Side-chain swaps in an antibody against an HTH cro/C1-type domain-containing protein

The target, an HTH cro/C1-type domain-containing protein, had this sequence: MVKVADLPSFDMAESLKTEEDIVMYLNMVLEDNDPAELAHALGVIAKARGMTQIANDAGIGREALYKALRQNSAPRFDTINRVVNAIGLKLTIQAP

The starting binder was this antibody Fv: VH: QVQLVQSGAEVKKPGASVKVSCKASGYRKKFVYINWMRQAPGQGLEWMGWINLDSGRTKYADKFQGRVTFTLDTSISTAYMELSRLRSDDTAVYYCARTRGFSYKKEYWGQGTLVTVSS VL: DVVMTQSPLSLPVTLGQPASISCRSSQSVDEDDPFHDFHWYLQKPGQSPQLLIYKVSNRRSGVPDRFSGSGSGTDFTLKISRVEAEDVGVYYCMQDDNGLLTFGQGTKLEIK

Predicted complex (target, then binder):
């Protein structure tokens, strides 16, 4: 039996249920032009979708995925791109 | 650009309720939370809970469960904290703070609201 | 319940000298959980608290590089390499465990 006090506190997952929600979140974060914020946002999405599944789809070990998304240094673009693709998205370039 | 403006100081008697407002200019509700904290005179900060600005879902700290309610009026970009059955030890400055997606880098605090509870 | 214990609670420092504030948590911060974080706040006299250092060691924009944060697990440290007059205030550590926030009791830094 799950009591109210025992329920998960990861509320952000409820705001990231659809691909449209995920795209909106990532685009909002990308407006900040901050690689550390992007890494954090990808971590939020990975936790909401399942860290193990995202790691498998990205071809990265689960522990390596955790560390790459938690570090406050700029993550490698290869890692960002693999995670974005594992989420089911594709990075594109648009003229302003 | 983001500013949080809180309602003015209040004086209340024990047993009453108080409702503090927190208005956010430049409002965006998606992926945004308002946290509420308080600080009794000469004391440290104490977290009271949060409200999700998009869904209205709330989390209350155990100490305040049953006495505090967070609400929203999105038409005027305002969050509210209502604390009921006030006691003298509820005298404090109450703060709201806004975060985005649990990113503390984009965190903004209101100026604080003094609530004094005295007979 | 998580308890965050700061040391010292009162820290008089001579201008230009270093300062160090320690924070010990009863619950280990899991640095492999992207939503389990540790931060430092500064509340200057008469002001609202402000985020100073986020995720252990990252300075918020506008925070001078004389501030540095370090630590892991249960033990965390904030250092100021050379204290200046504008550094006066109360410093709080804070742990965010998946949206459940706990503050330390605060350290009052004074120039003396």
């Amino acid at each position: 039996m799950v009591k109210v006090a025992d329920l998960p506190s990861f509320d952000m997952a409820e705001s990231l249920k659809t691909e449209e929600d995920i795209v909106m979140y990532l685009n909002m974060v990308l407006e900040d032009n901050d690689p550390a914020e992007l890494a954090h946002a990808l971590g939020v999405i990975a936790k909401a979708r399942g860290m193990t599944q995202i790691a498998n789809d990205a071809g990265i070990g689960r522990e390596a995925l955790y560390k790459a998304l938690r570090q406050n240094s700029a993550p490698r673009f290869d890692t960002i791109n693999r995670v974005v693709n594992a989420i089911g998205l594709k990075l594109t370039i648009q003229a302003p | 650009q983001v500013q949080l403006v809180q309602s003015g100081a209040e004086v209340k008697k024990p047993g009453a309720s108080v409702k503090v407002s927190c208005k956010a200019s430049g409002y965006r509700k998606k992926f945004v939370y308002i946290n509420w904290m308080r600080q009794a005179p000469g004391q440290g900060l104490e977290w009271m809970g949060w409200i999700n600005l998009d869904s209205g879902r709330t989390k209350y700290a155990d100490k305040f469960q049953g006495r505090v309610t967070f609400t929203l009026d999105t038409s005027i970009s305002t969050a509210y904290m209502e604390l009921s059955r006030l006691r003298s030890d509820d005298t404090a400055v109450y703060y709201c703070a806004r975060t985005r997606g649990f990113s503390y880098k984009k965190e903004y605090w209101g100026q604080g609201t003094l609530v004094t509870v005295s007979s | 319940d998580v308890v965050m214990t700061q040391s010292p609670l009162s820290l008089p420092v001579t201008l230009g000298q270093p300062a160090s504030i320690s924070c010990r948590s009863s619950q280990s911060v899991d640095e492999d959980d992207p939503f389990h974080d540790f931060h430092w706040y500064l509340q200057k006299p008469g002001q609202s608290p402000q985020l100073l250092i986020y995720k252990v060691s990252n300075r918020r924009s506008g925070v001078p590089d004389r501030f540095s944060g370090s630590g892991s697990g249960t033990d965390f440290t904030l250092k100021i390499s050379r204290v200046e007059a504008e550094d006066v205030g109360v410093y709080y550590c804070m742990q965010d465990d998946n949206g459940l926030l706990t503050f330390g009791q605060g350290t009052k830094l004074e120039i003396k």

Every structure and binding outcome described here was computed, and none was measured. Antibody residues carry the prefix H: or L: for the heavy or light chain and are numbered sequentially along each; residues without a prefix belong to the target.

The site combined nonpolar patches with many acidic side chains. In the starting model, H:Phe31 lay against Met12, Ser15, Leu16, Met24, Tyr25 and Met28, while L:Pro34 and L:Phe35 covered the helix bearing Gly43, Val44 and Lys47. Basic heavy-chain residues paired with Asp11, Asp21, Asp32 and Asp34, and L:Asp33 paired with Lys47. This antibody served as the first lead, and each design was built on the lead of the moment.

The first design, H:K29F, left predicted binding about where it was. Neither lysine nor phenylalanine made steady contact with the target, so the ring apparently had nothing to pack against. Neighbouring H:Arg28 lost its contact with Met28 at no evident cost. The swap was not kept.

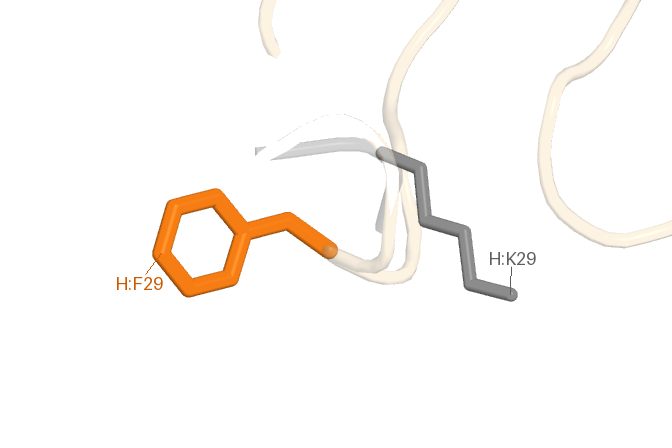
The H:K29F swap, with no target residue near enough to draw; in the close-ups the old side chain is gray, the new one orange and target residues blue. In every panel, a dashed line is a polar contact in that particular model; the text follows the consensus of the predictions, so the two can differ.

Next came H:Y33V, and predicted binding worsened. The tyrosine had rested on Asp11 and hydrogen-bonded both to it and to the backbone of Met12. Valine, short and without a hydroxyl, made no steady contact, and H:Phe31 also lost touch with Met12. The position seemed to need the reach of the larger side chain, and tyrosine stayed.

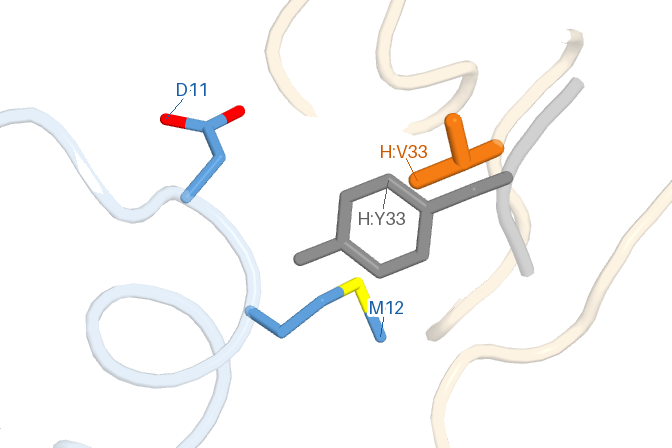
The H:Y33V swap with target Asp11 and Met12.

In the H:W50I design, modelled recognition of the target improved over the current lead. Tryptophan had leaned on the charged Asp11, whereas isoleucine met Phe10, a more natural partner for a hydrocarbon side chain. The pose shifted: H:Tyr33 left Asp11 to pack against Phe10 and Met12, and H:Asn52 gained a hydrogen bond to Glu14. Better matching of nonpolar surfaces probably explained the gain, and this design became the lead.

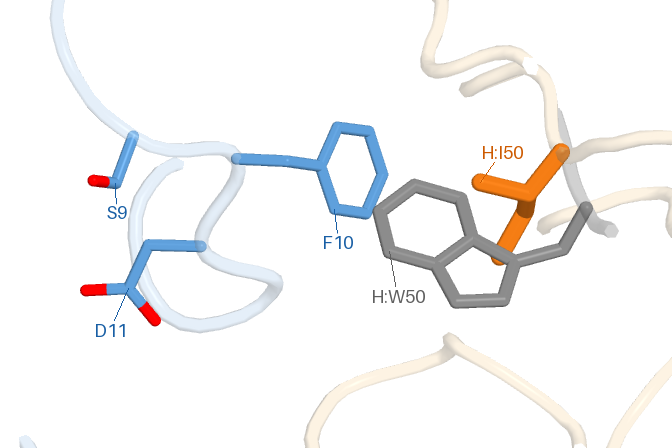
The H:W50I swap with target Ser9, Phe10 and Asp11.

Against the current lead, L:F35Y tied on predicted affinity. Phenylalanine had touched Met12, Ala13, Val44 and Lys47. Tyrosine kept all but Met12 and added a hydrogen bond to the Val44 backbone. Elsewhere H:Arg100 gained a salt bridge to Glu31, while packing on Leu16 and Phe10 was lost. The changes may have cancelled, and the lead was unchanged.

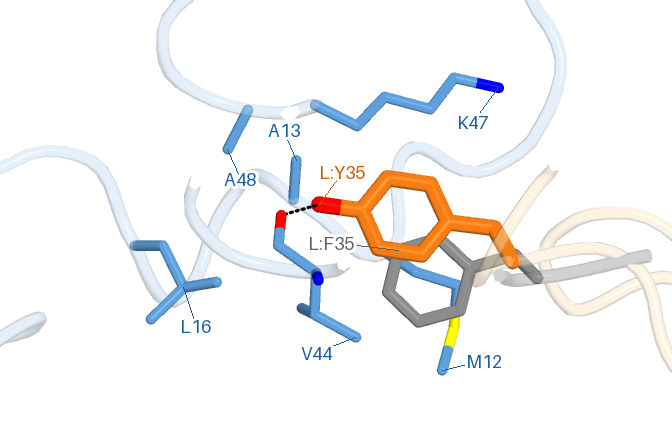
The L:F35Y swap with target Met12, Ala13, Leu16, Val44, Lys47 and Ala48.

For H:S103A, computed binding moved neither up nor down. Serine had hydrogen-bonded to Glu37, which alanine only grazed. Such a bond may be worth little when water can serve the carboxylate equally well. Serine was retained.

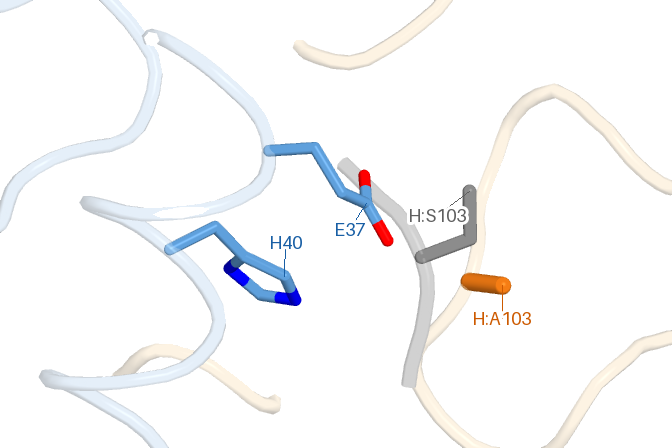
The H:S103A swap with target Glu37 and His40.

The next design paired H:R57N with H:G101L, and predicted binding weakened. Arginine had stretched along Pro8, Phe10 and Glu14, bonding to the Ser9 backbone and forming a salt bridge with Glu14; the shorter asparagine engaged Asp11 instead. Leucine reached Leu16 and Tyr25, where glycine had made no steady contact. The pose shifted, H:Asn52 turned from Glu14 to Asp11, and H:Tyr33 lost Met12. That rearrangement may have outweighed the new packing, but neither swap could be blamed alone. Both were dropped.

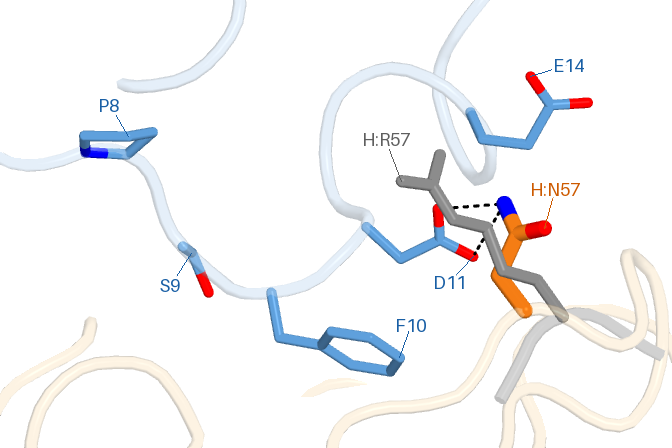
The H:R57N swap with target Pro8, Ser9, Phe10, Asp11 and Glu14.

With L:D37S, recognition was predicted to be better than in the current lead. Neither residue held a steady target contact, so direct interactions did not explain the result. Elsewhere the H:Phe102 backbone gained a hydrogen bond to His40, and L:Glu31 lost its salt bridge to Arg70. Removing a charge from this very acidic light-chain loop may have let it settle differently. The swap was carried forward.

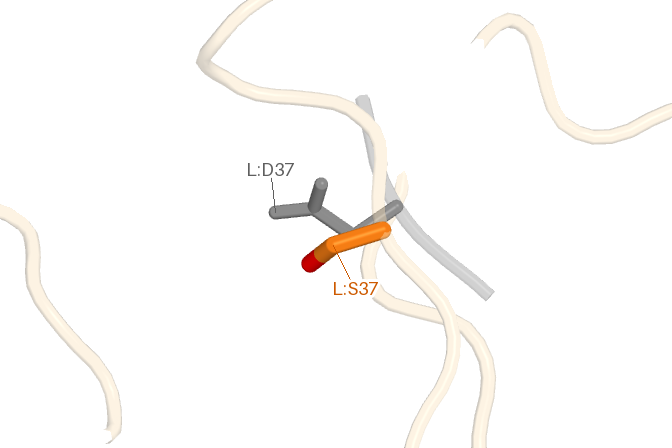
The L:D37S swap, with no target residue near enough to draw.

Set against that lead, a design combining H:R100I and L:F35Y won on predicted affinity. Isoleucine packed against Met28 as arginine had, but without bringing a charge to the nonpolar side chain. Tyrosine kept the ring's contacts with Val44 and Lys47 and gave up Met12 and Ala13. Around it, L:Glu31 regained Arg70, and the backbones of L:Pro34 and L:His36 bonded to His40 and Gln71, respectively, although H:Phe102 lost Leu16 and Tyr25. This comparison alone could not divide the credit, and both swaps entered the lead.

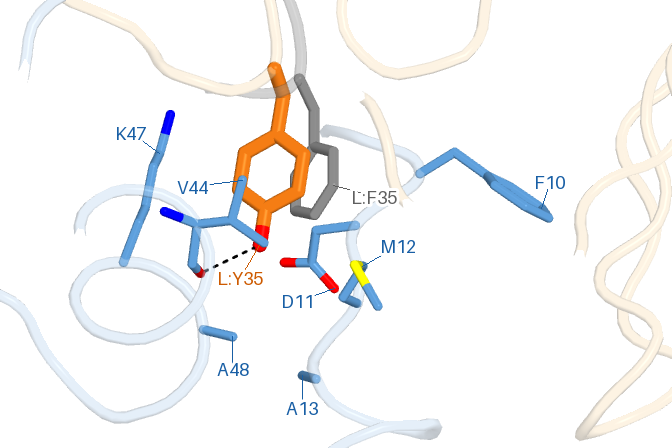
The L:F35Y swap with target Phe10 through Ala13, Val44, Lys47 and Ala48.

The L:D32V swap sent predicted binding downward. Aspartate had formed a salt bridge with Arg70, while valine lay against Tyr66 instead. The hydrogen bonds from L:Pro34 and L:Lys55 to His40 also disappeared. The new nonpolar contact apparently did not repay these combined polar losses, and aspartate stayed.

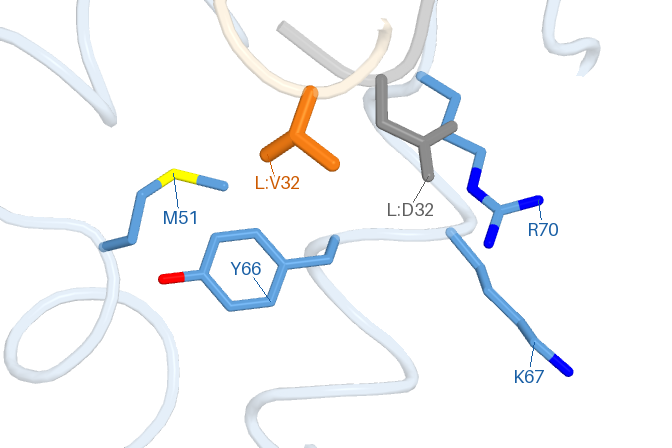
The L:D32V swap with target Met51, Tyr66, Lys67 and Arg70.

When H:S103N and L:P34T were made together, modelled binding became far worse. Asparagine touched Glu37 without serine's hydrogen bond. Threonine kept Val44 and Lys47 but lost proline's contact with Gly43 and its backbone bond to His40, and L:Lys55 loosened its hold on His40 and Asn72. Since alanine had been tolerated in place of H:Ser103, loss of the loop-stiffening proline was the likelier cause, though it was not tested alone. Neither swap was kept.

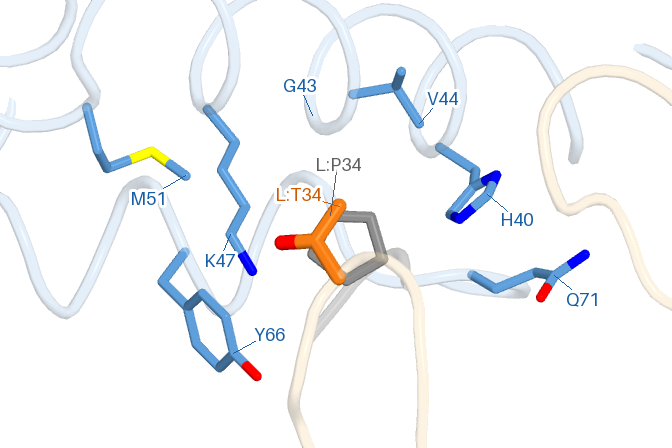
The L:P34T swap with target residues including His40, Gly43, Val44 and Lys47.

In the design carrying H:R57M and L:D30L, predicted recognition roughly equalled that of the current lead. Methionine gave up the salt bridge to Glu14 but lay along Pro8, Phe10 and Glu14, so packing may have replaced charge pairing. Neither L:Asp30 nor its leucine replacement engaged the target steadily. The lead stood.

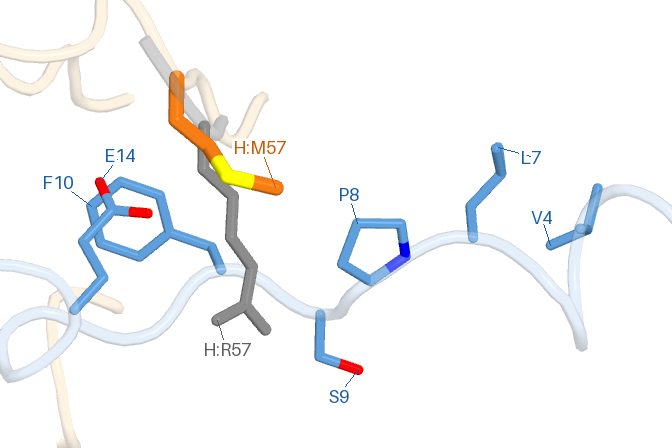
The H:R57M swap with target residues including Pro8, Phe10 and Glu14.

Compared with the current lead, L:D30H drew level on computed affinity. Histidine, like aspartate, found no steady partner. H:Asn52 lost a hydrogen bond to Ser15 and L:Asp32 lost its salt bridge to Arg70, suggesting that this bridge alone did not account for the L:D32V result. The swap was not adopted.

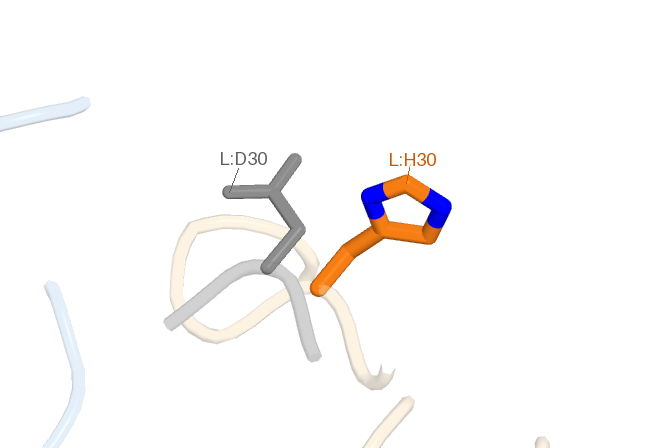
The L:D30H swap, with no target residue near enough to draw.

For H:R28M together with L:Y54D, the predicted direction of binding was downward. Methionine lost arginine's contact with Met28, though H:Tyr27 took up packing there. The framework tyrosine had only brushed Asp34 and Glu37, but aspartate placed a negative charge close to Glu37, and neighbouring L:Lys55 lost its hydrogen bond to His40. Repulsion was a plausible cause, although the swaps were not separated. Both were discarded.

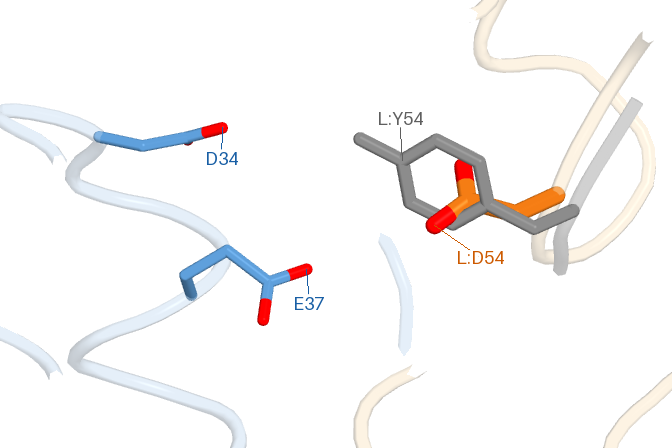
The L:Y54D swap with target Asp34 and Glu37.

The following design carried H:S103Q, and predicted binding held. The longer glutamine exchanged serine's hydrogen bond to Glu37 for one to Asp32 and packed against Val29. As with alanine, the bond to Glu37 appeared dispensable. The lead kept its serine.

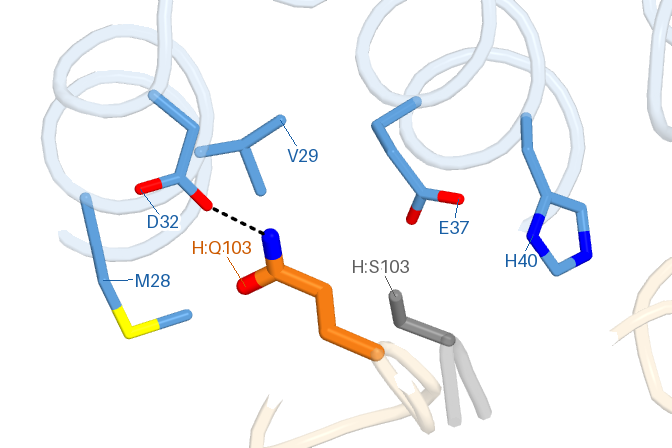
The H:S103Q swap with target Met28, Val29, Asp32, Glu37 and His40.

In the L:S37G design, modelled recognition was far poorer than in the current lead. Serine had only skimmed Gln71, and glycine made no steady contact, yet the surrounding loop lost the L:Glu31 salt bridge to Arg70 and its backbone bonds to His40 and Gln71. New heavy-chain backbone bonds to Tyr25 and His40 did not compensate. Serine, which was retained, may have suited the loop by avoiding both the charge of aspartate and the flexibility of glycine.

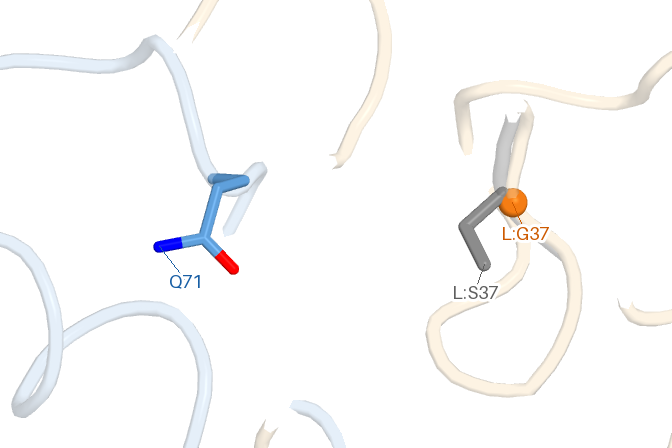
The L:S37G swap with target Gln71.

Against the current lead, H:F31R lost on predicted affinity. The phenyl ring had nestled among Ser15, Leu16, Asp21, Met24, Tyr25 and Met28, of which arginine kept only Leu16 and Tyr25. A flexible, charged chain was probably a poor filler for this largely nonpolar patch, even with an acid at its edge. Phenylalanine stayed.

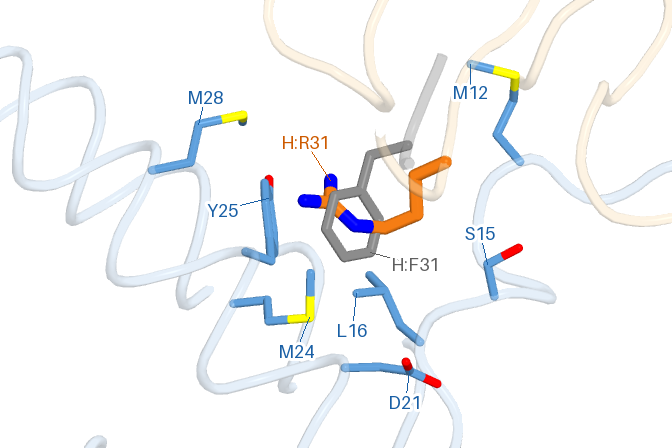
The H:F31R swap with target Met12, Ser15, Leu16, Asp21, Met24, Tyr25 and Met28.

The reversion H:I100R moved predicted binding downward. Isoleucine had rested on Met28, whereas the restored arginine found no steady contact. Because L:Tyr35 remained in place, this design isolated the heavy-chain half of the earlier pair and indicated that isoleucine contributed, probably through nonpolar packing. The reversion was not kept.

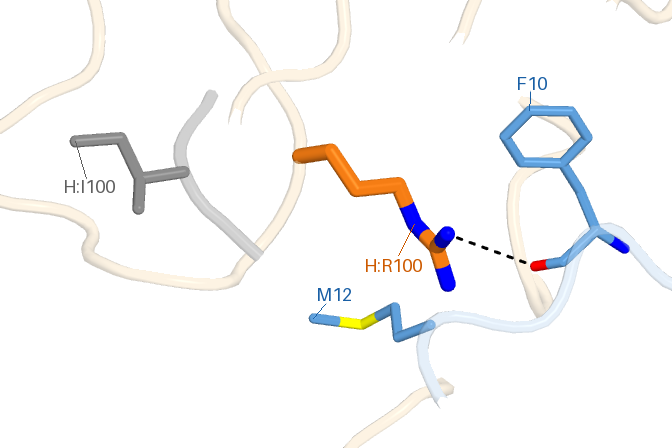
The H:I100R swap, with the old binder laid onto the new pose, beside target Phe10 and Met12.

The best design overall carried H:W50I, H:R100I, L:F35Y and L:D37S. It was predicted to bind far better than the starting antibody, and its interface was modelled with confidence.

Its sequence was: VH: QVQLVQSGAEVKKPGASVKVSCKASGYRKKFVYINWMRQAPGQGLEWMGIINLDSGRTKYADKFQGRVTFTLDTSISTAYMELSRLRSDDTAVYYCARTIGFSYKKEYWGQGTLVTVSS VL: DVVMTQSPLSLPVTLGQPASISCRSSQSVDEDDPYHSFHWYLQKPGQSPQLLIYKVSNRRSGVPDRFSGSGSGTDFTLKISRVEAEDVGVYYCMQDDNGLLTFGQGTKLEIK

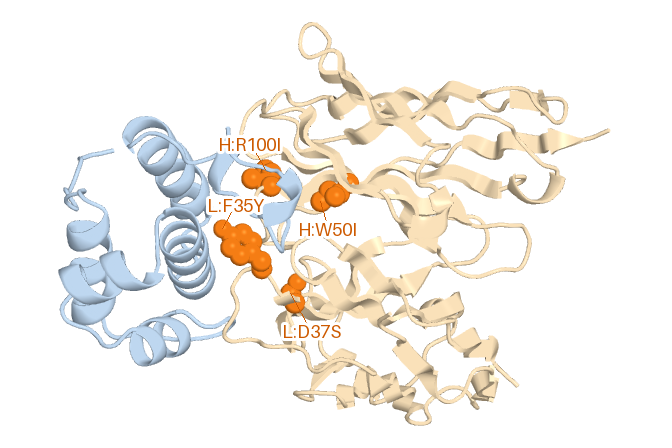
The whole final complex, with the target pale blue, the binder pale orange and the side chains that differ from the start as orange spheres.

The predictions favored a binder that met the target's nonpolar patches with uncharged side chains of suitable shape: an aromatic H:Phe31 against Leu16, Met24, Tyr25 and Met28, an aliphatic H:Ile100 on Met28, H:Ile50 on Phe10, and the long ring of H:Tyr33 across Phe10 and Met12. In the light chain they favored L:Pro34 and a following aromatic residue, phenylalanine or tyrosine, against Val44 and Lys47, with L:Ser37 apparently supporting the loop's backbone bonds to His40 and Gln71. Complementary charges surrounded these patches, with lysines facing Asp21, Asp32, Asp34 and Glu37, and light-chain acids facing Lys47 and Arg70.

H:Lys29 and L:Asp30 tolerated the swaps tried, as did H:Ser103 with alanine or glutamine and H:Arg57 with methionine, but none offered a predicted gain. The models argued against shrinking H:Tyr33, putting arginine in place of H:Phe31 or H:Ile100, making L:Asp32 nonpolar, or replacing L:Ser37 with glycine or aspartate. On the less certain evidence of paired swaps, they also disfavored removing L:Pro34 and placing an acid beside the target's Glu37.